Reshaping a minibinder against a bacterial topoisomerase

A phenylalanine sits in a loop of our target, a bacterial topoisomerase, offering an aromatic ring right after two lysines and a serine. Our starting design, a helical minibinder of 89 residues, lays its first and fourth helices against this patch.

Here is the target sequence: MPTKRSGPLVGKCPKCGNNIVLKKSFYGCSNYPECTFTLAEHFRKKKLTKTNVKELLEGKETLVKGIKTKDRKSYNAVVKIGEKGYIDFIYV

And here is the starting binder: SPMEELLFSLAKPFFGQMGVSEDKIDRMAKIAKKLIKVIKKYDDEDEAKKAAAKLAKKLAKENGFSDDDVEIMIEAAKFLAKVYFEMKS

The two are predicted to dock like this:
């Protein structure tokens, strides 16, 4: 039986193709230090779901629901990982 | 170094996630490089956070950033220190 895992398998790194794992505070590439690709757990303070992360790593658009504005309102956004490795808005 | 590359790869997305305009991100990233170097000098996470936050506030103010952007730089300093000690341990 496996004893414990602190970084479960999440998907493939879009930069190098190796596994992405969840660390305590971020998603990192298992090919570290050869690959330093990372992905934050949150987009605009909204925690990305497992589905969001999987879709982002596959190079797909993903829907992030419930992003809060300064006016205490919320909105949804369709996003993807852009060429610079940032999360880009596709549409709101 | 790979650690510095990892921390730097998180800094720019952090600024973008907080709503910093793209024209400011490169300027803030230069400060983040200095923050990473300071963080690495400490063996204690809390001391690293304090030192990095102090430097972030100082450098952001000296470079003419708004109060809102100064606060973003302070939060970035704390986040980078947290990640550094996570990866170091």
């Amino acid at each position: 039986m496996p004893t414990k895992r602190s970084g479960p398998l999440v998907g493939k790194c879009p930069k190098c193709g190796n596994n992405i794992v969840l660390k305590k505070s971020f998603y990192g590439c298992s090919n570290y230090p050869e690959c330093t690709f990372t992905l934050a757990e949150h987009f605009r303070k909204k925690k990305l779901t497992k589905t969001n992360v999987k879709e982002l790593l596959e190079g797909k658009e993903t829907l992030v629901k419930g992003i809060k504005t300064k006016d205490r309102k919320s909105y949804n956004a369709v996003v993807k990982i852009g060429e610079k490795g940032y999360i880009d808005f596709i549409y709101v | 170094s790979p650690m510095e590359e990892l921390l730097f790869s998180l800094a720019k997305p952090f600024f973008g996630q907080m709503g910093v305009s793209e024209d400011k991100i490169d300027r803030m990233a230069k400060i983040a490089k200095k923050l990473i170097k300071v963080i690495k000098k400490y063996d204690d996470e809390d001391e690293a956070k304090k030192a990095a936050a102090k430097l972030a506030k100082k450098l952001a103010k000296e470079n003419g950033f708004s109060d809102d952007d100064v606060e973003i730089m302070i939060e970035a300093a704390k986040f980078l220190a947290k990640v550094y000690f996570e990866m170091k341990s």

Every structure I describe, and everything I call an effect on binding, is computed rather than measured. We compare each variant with its parent sequence, the best design up to that point.

If we edit the binder by M3Y, it is predicted to bind less strongly. Met3, in helix 1, makes a backbone hydrogen bond to the target's Tyr32. With tyrosine there, the binder cannot be placed reliably, so we cannot see what the ring disturbs.

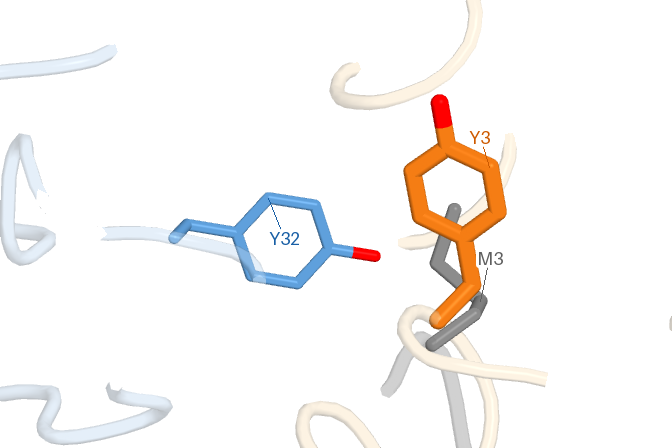
M3Y laid onto the earlier pose near target Tyr32, with the old side chain gray, the new one orange and the target blue. The close-ups each come from a single predicted structure, whose polar contacts are dashed; the text counts only contacts that most of the models share.

Carrying E22W, the binder is expected to be no different in strength from the parent sequence. Glu22, in helix 2, forms a salt bridge with target Lys84. Tryptophan rests against that lysine instead, perhaps making up in packing what it loses in charge.

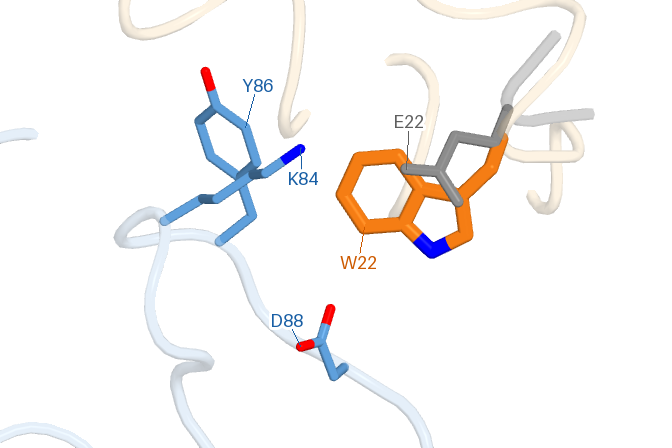
E22W with target Lys84, Tyr86 and Asp88.

The binder bearing L10R/K12M is modelled to engage the target about as tightly as the parent sequence does. In helix 1, Arg10 keeps the leucine's contacts with target Phe26 and Thr38, reaches Ala40 and hydrogen bonds to Thr38. Met12 lies against target Tyr86, as the lysine does. The binder's Leu6 and Ser9 lose contacts, which may offset the gains.

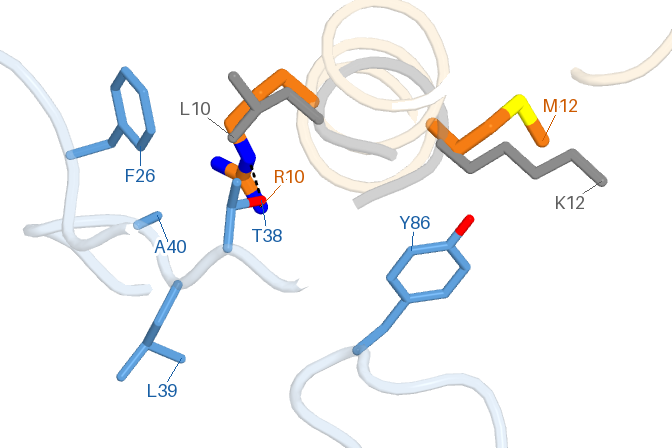
L10R/K12M with target Phe26, Thr38, Ala40 and Tyr86.

The computed verdict on E86W is reduced binding. Glu86, in helix 4, sits against target Lys24 and Ser25 and hydrogen bonds to the serine's side chain and backbone. Tryptophan cannot accept hydrogen bonds as a carboxylate does, which may be why no trustworthy pose emerges.

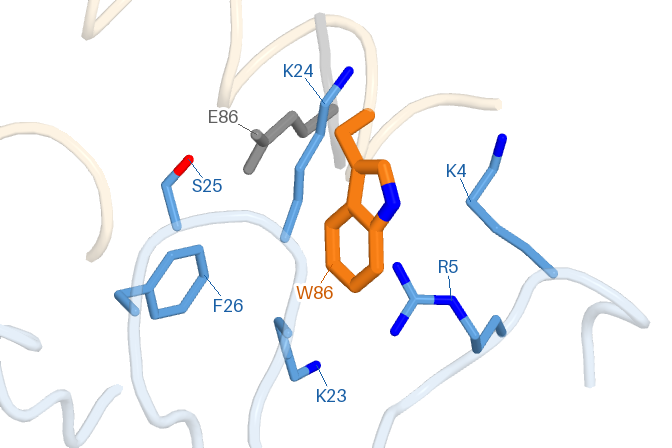
E86W beside the target loop from Lys23 to Phe26.

As for E86Q/M87I, the binder ends up binding worse in the prediction, and its placement is uncertain. Glutamine removes the charge beside that lysine-rich loop, while isoleucine has less reach than Met87, which touches target Lys23, Phe26 and Tyr32. Either replacement could be responsible.

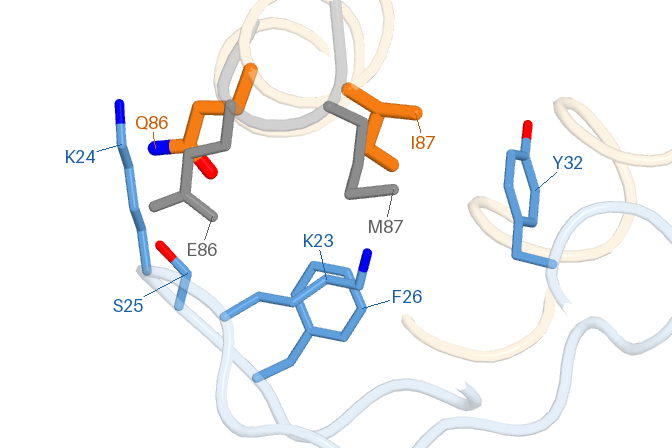
E86Q/M87I with target Lys23, Ser25, Phe26 and Tyr32.

If we edit the binder by M3S, it is predicted to bind more strongly. Serine makes no lasting contact, the backbone bond to target Tyr32 goes, and the binder shifts. Its Pro2 and Glu5 let go, while farther along helix 1, Leu10 meets target Thr36, and Gly16 and Gln17 hydrogen bond to the backbones of target Ile87 and Thr38, respectively. Releasing the helix tip may allow this new seating. We carry M3S forward.

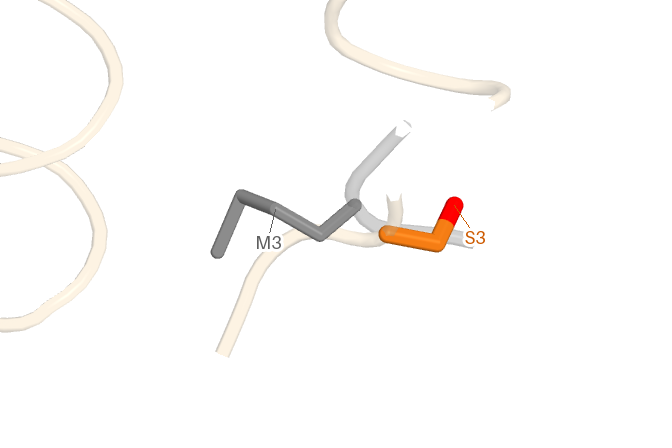
M3S, with the old binder laid onto the new pose and no target residue near enough to draw.

Carrying L10F, the binder is expected to be stronger than the parent sequence. Both side chains lie on target Thr36 and Thr38, and the binder's Leu6 loses its contact with Thr36, so the contacts alone don't explain the gain. Perhaps the broader ring covers that surface better. We keep Phe10.

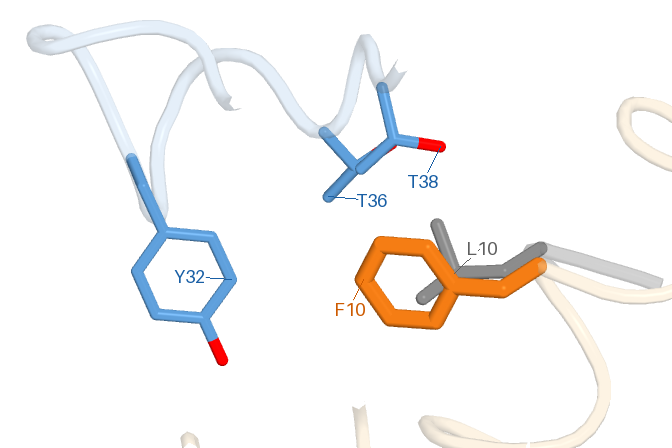
L10F with target Tyr32, Thr36 and Thr38.

The binder bearing S3M is modelled to engage the target less tightly than the parent sequence does. Neither residue holds a steady contact here, and the binder's Gln17 even gains one with target Leu39. The cause is unclear, but serine again comes out ahead of methionine.

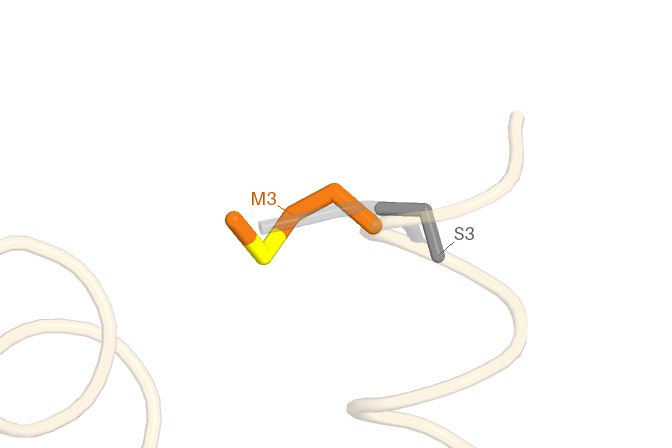
S3M, with no target residue near enough to draw.

The computed verdict on L6S/E86D is essentially unchanged binding. Position 6, in helix 1, only grazes target Tyr32 with either side chain. Asp86 keeps the glutamate's contacts with target Lys23 and Phe26 and adds a salt bridge to Lys23. With no net benefit, the parent sequence stays.

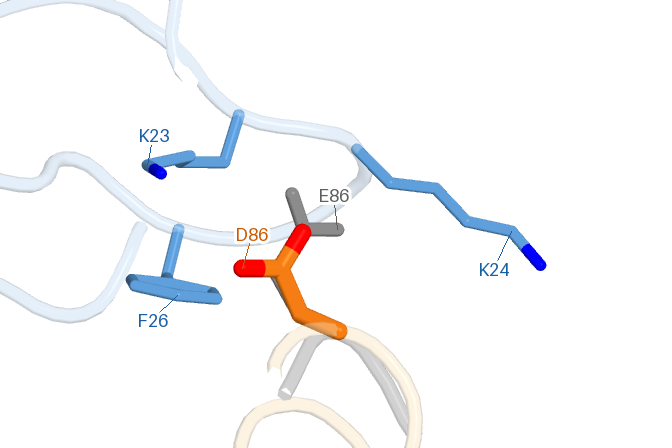
E86D with target Lys23, Lys24 and Phe26.

As for P2Y/F14Y, the binder ends up binding better in the prediction. Position 2 has no stable contact before or after, and either ring at position 14 rests on target Ala40. The changes lie elsewhere. In helix 1, Phe10 trades target Thr36 for Phe26, and Gln17 gains contact with target Leu39 and a hydrogen bond to the Ala40 backbone. In helix 4, Phe79 leaves target Ala40 and Glu86 leaves Lys23. We cannot credit either tyrosine alone, and both go forward.

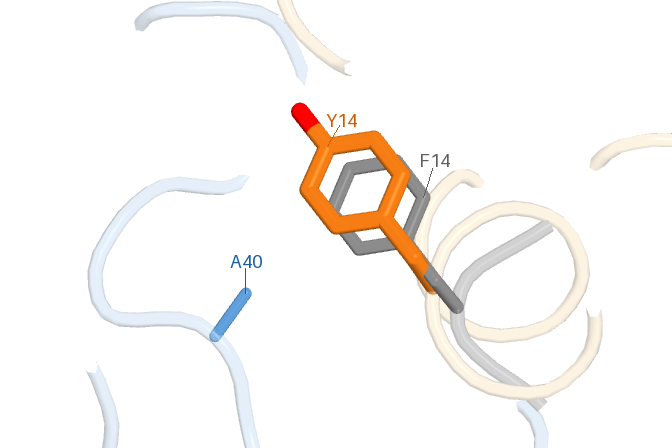
F14Y with target Ala40.

If we edit the binder by G16E/M18K, it is predicted to bind far less strongly. In helix 1, Gly16 bonds backbone to backbone with target Ile87, while Met18 nestles against target Phe43 and Arg44 and makes a backbone hydrogen bond to the arginine. The variant has no dependable pose. Glutamate may crowd a close approach, and lysine may be repelled by that arginine.

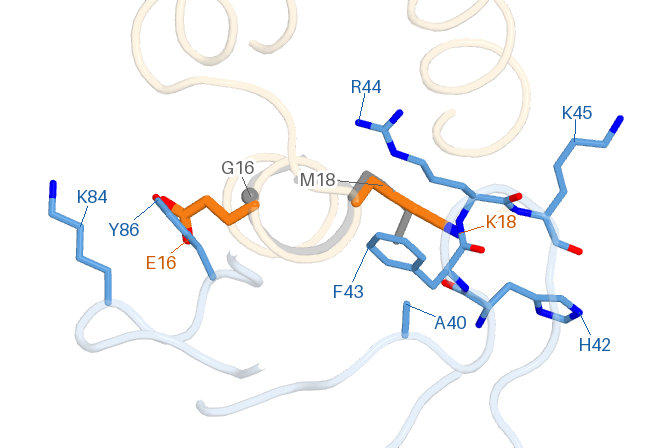
G16E/M18K laid onto the earlier pose near target Phe43, Arg44, Lys84 and Tyr86.

Carrying P13M, the binder is expected to be weaker than the parent sequence. Pro13, in helix 1, just brushes target Thr38 and Tyr86, whereas methionine presses against Phe37, Gly85 and Tyr86. The binder's Leu6 and Phe10 gain contacts too. But Phe10 leaves target Phe26, and Gln17 and Lys82 lose their hydrogen bonds to target Ala40 and Ser25, respectively. The extra packing seems to displace more useful interactions.

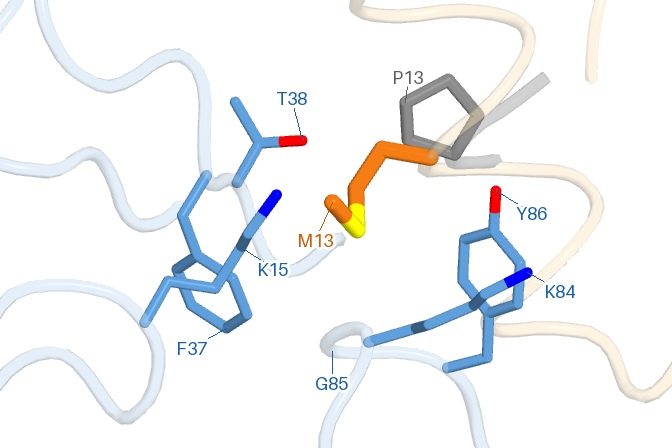
P13M with target Phe37, Thr38, Gly85 and Tyr86.

The binder bearing G16E/Q17E is modelled to engage the target far less tightly than the parent sequence does, with no clear placement. Gln17 hydrogen bonds to the backbones of target Thr38, Ala40 and Gly85 and lies against Leu39 and Ile87. Glutamate has a similar shape but cannot donate hydrogen bonds from its side chain. Gly16 is lost too, so we cannot divide the blame.

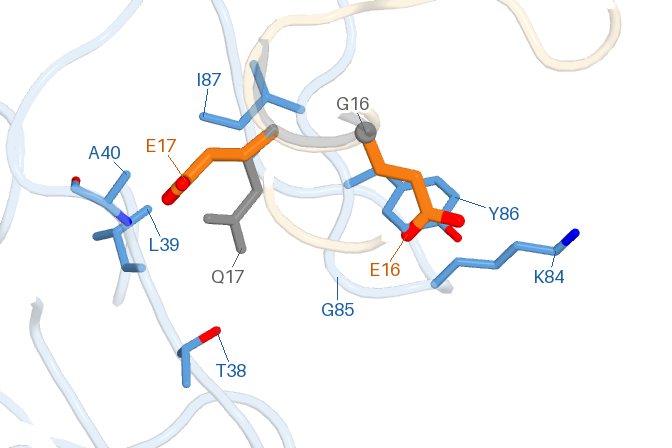
G16E/Q17E laid onto the earlier pose near target Thr38, Ala40, Gly85 and Ile87.

The computed verdict on V83A is greatly reduced binding. Val83, in helix 4, leans on target Phe26. Alanine still touches the ring but presumably covers less of it. The binder's Lys82 also loses its backbone bond to target Ser25, and a new contact between binder Leu6 and target Tyr32 does not compensate.

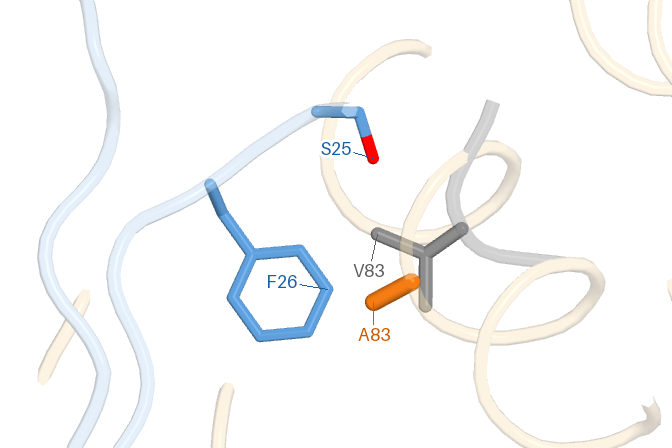
V83A with target Ser25 and Phe26.

As for Q17N, the binder ends up binding far worse in the prediction and finds no convincing pose. Asparagine keeps the amide but is one methylene shorter. This replacement comes alone, so it suggests that bridging the backbones of target Thr38, Ala40 and Gly85 takes glutamine's full length.

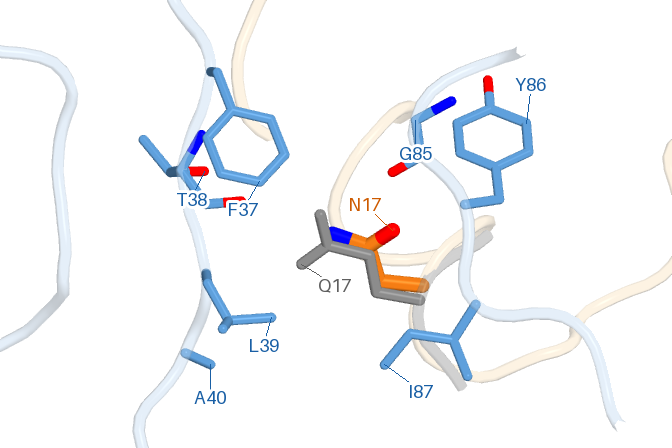
Q17N with target Thr38, Leu39, Ala40, Gly85 and Ile87.

If we edit the binder by K12W, it is predicted to bind far less strongly. Lys12 only skims target Tyr86, and the variant cannot be placed with confidence, so the contacts offer little explanation. Methionine is tolerated here alongside L10R in the earlier pose, which hints that the trouble is tryptophan's bulk.

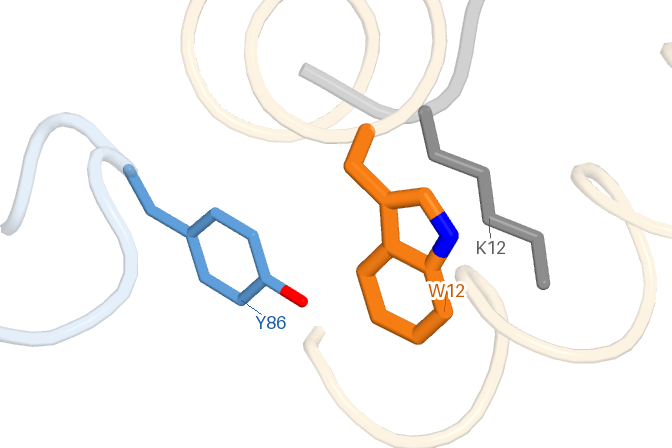
K12W with target Tyr86.

Carrying F10V/V83L, the binder is expected to be far weaker than the parent sequence. Val10 keeps target Thr38 but no longer reaches Phe26, while Leu83 still touches that ring. Binder Leu6 gains target Tyr32, but Gln17 and Lys82 lose their hydrogen bonds to target Gly85 and Ser25, respectively. Either replacement may upset the fit around the ring.

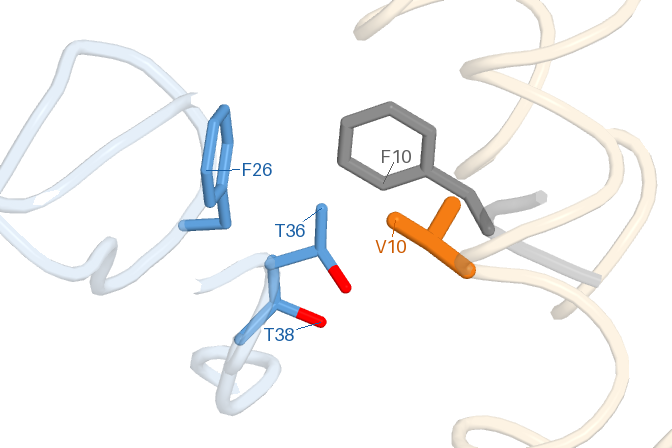
F10V with target Phe26, Thr36 and Thr38.

The best design overall carries P2Y/M3S/L10F/F14Y. It is predicted to bind far better than the starting binder, with a confidently modelled interface.

Here is its sequence: SYSEELLFSFAKPYFGQMGVSEDKIDRMAKIAKKLIKVIKKYDDEDEAKKAAAKLAKKLAKENGFSDDDVEIMIEAAKFLAKVYFEMKS

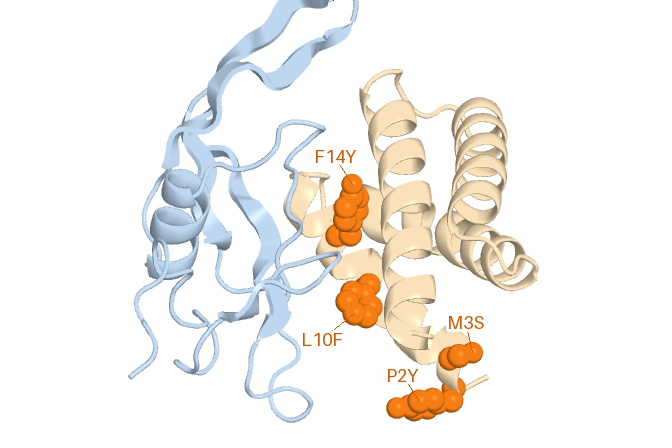
The final complex, with the target pale blue, the binder pale orange and the side chains that differ from the start as orange spheres.

So what does this target want? The predictions favor glutamine at binder position 17, long enough to bond with the target's backbone, flanked by Gly16 and Met18, although those neighbors are changed only in paired replacements. Around target Phe26, they favor an aromatic ring at binder position 10 and valine at 83, with an acidic residue at 86 facing the adjoining lysines and serine. They also favor serine at binder position 3, proline at 13, and the tyrosines at 2 and 14 taken together.

On the binder, the predictions argue against shortening residue 17 or 83, placing bulky rings at 3, 12 or 86, and introducing pairs of charges into positions 16 to 18. An added contact is no guarantee of better predicted binding, especially when it costs the hydrogen bonds that seem to seat the helices.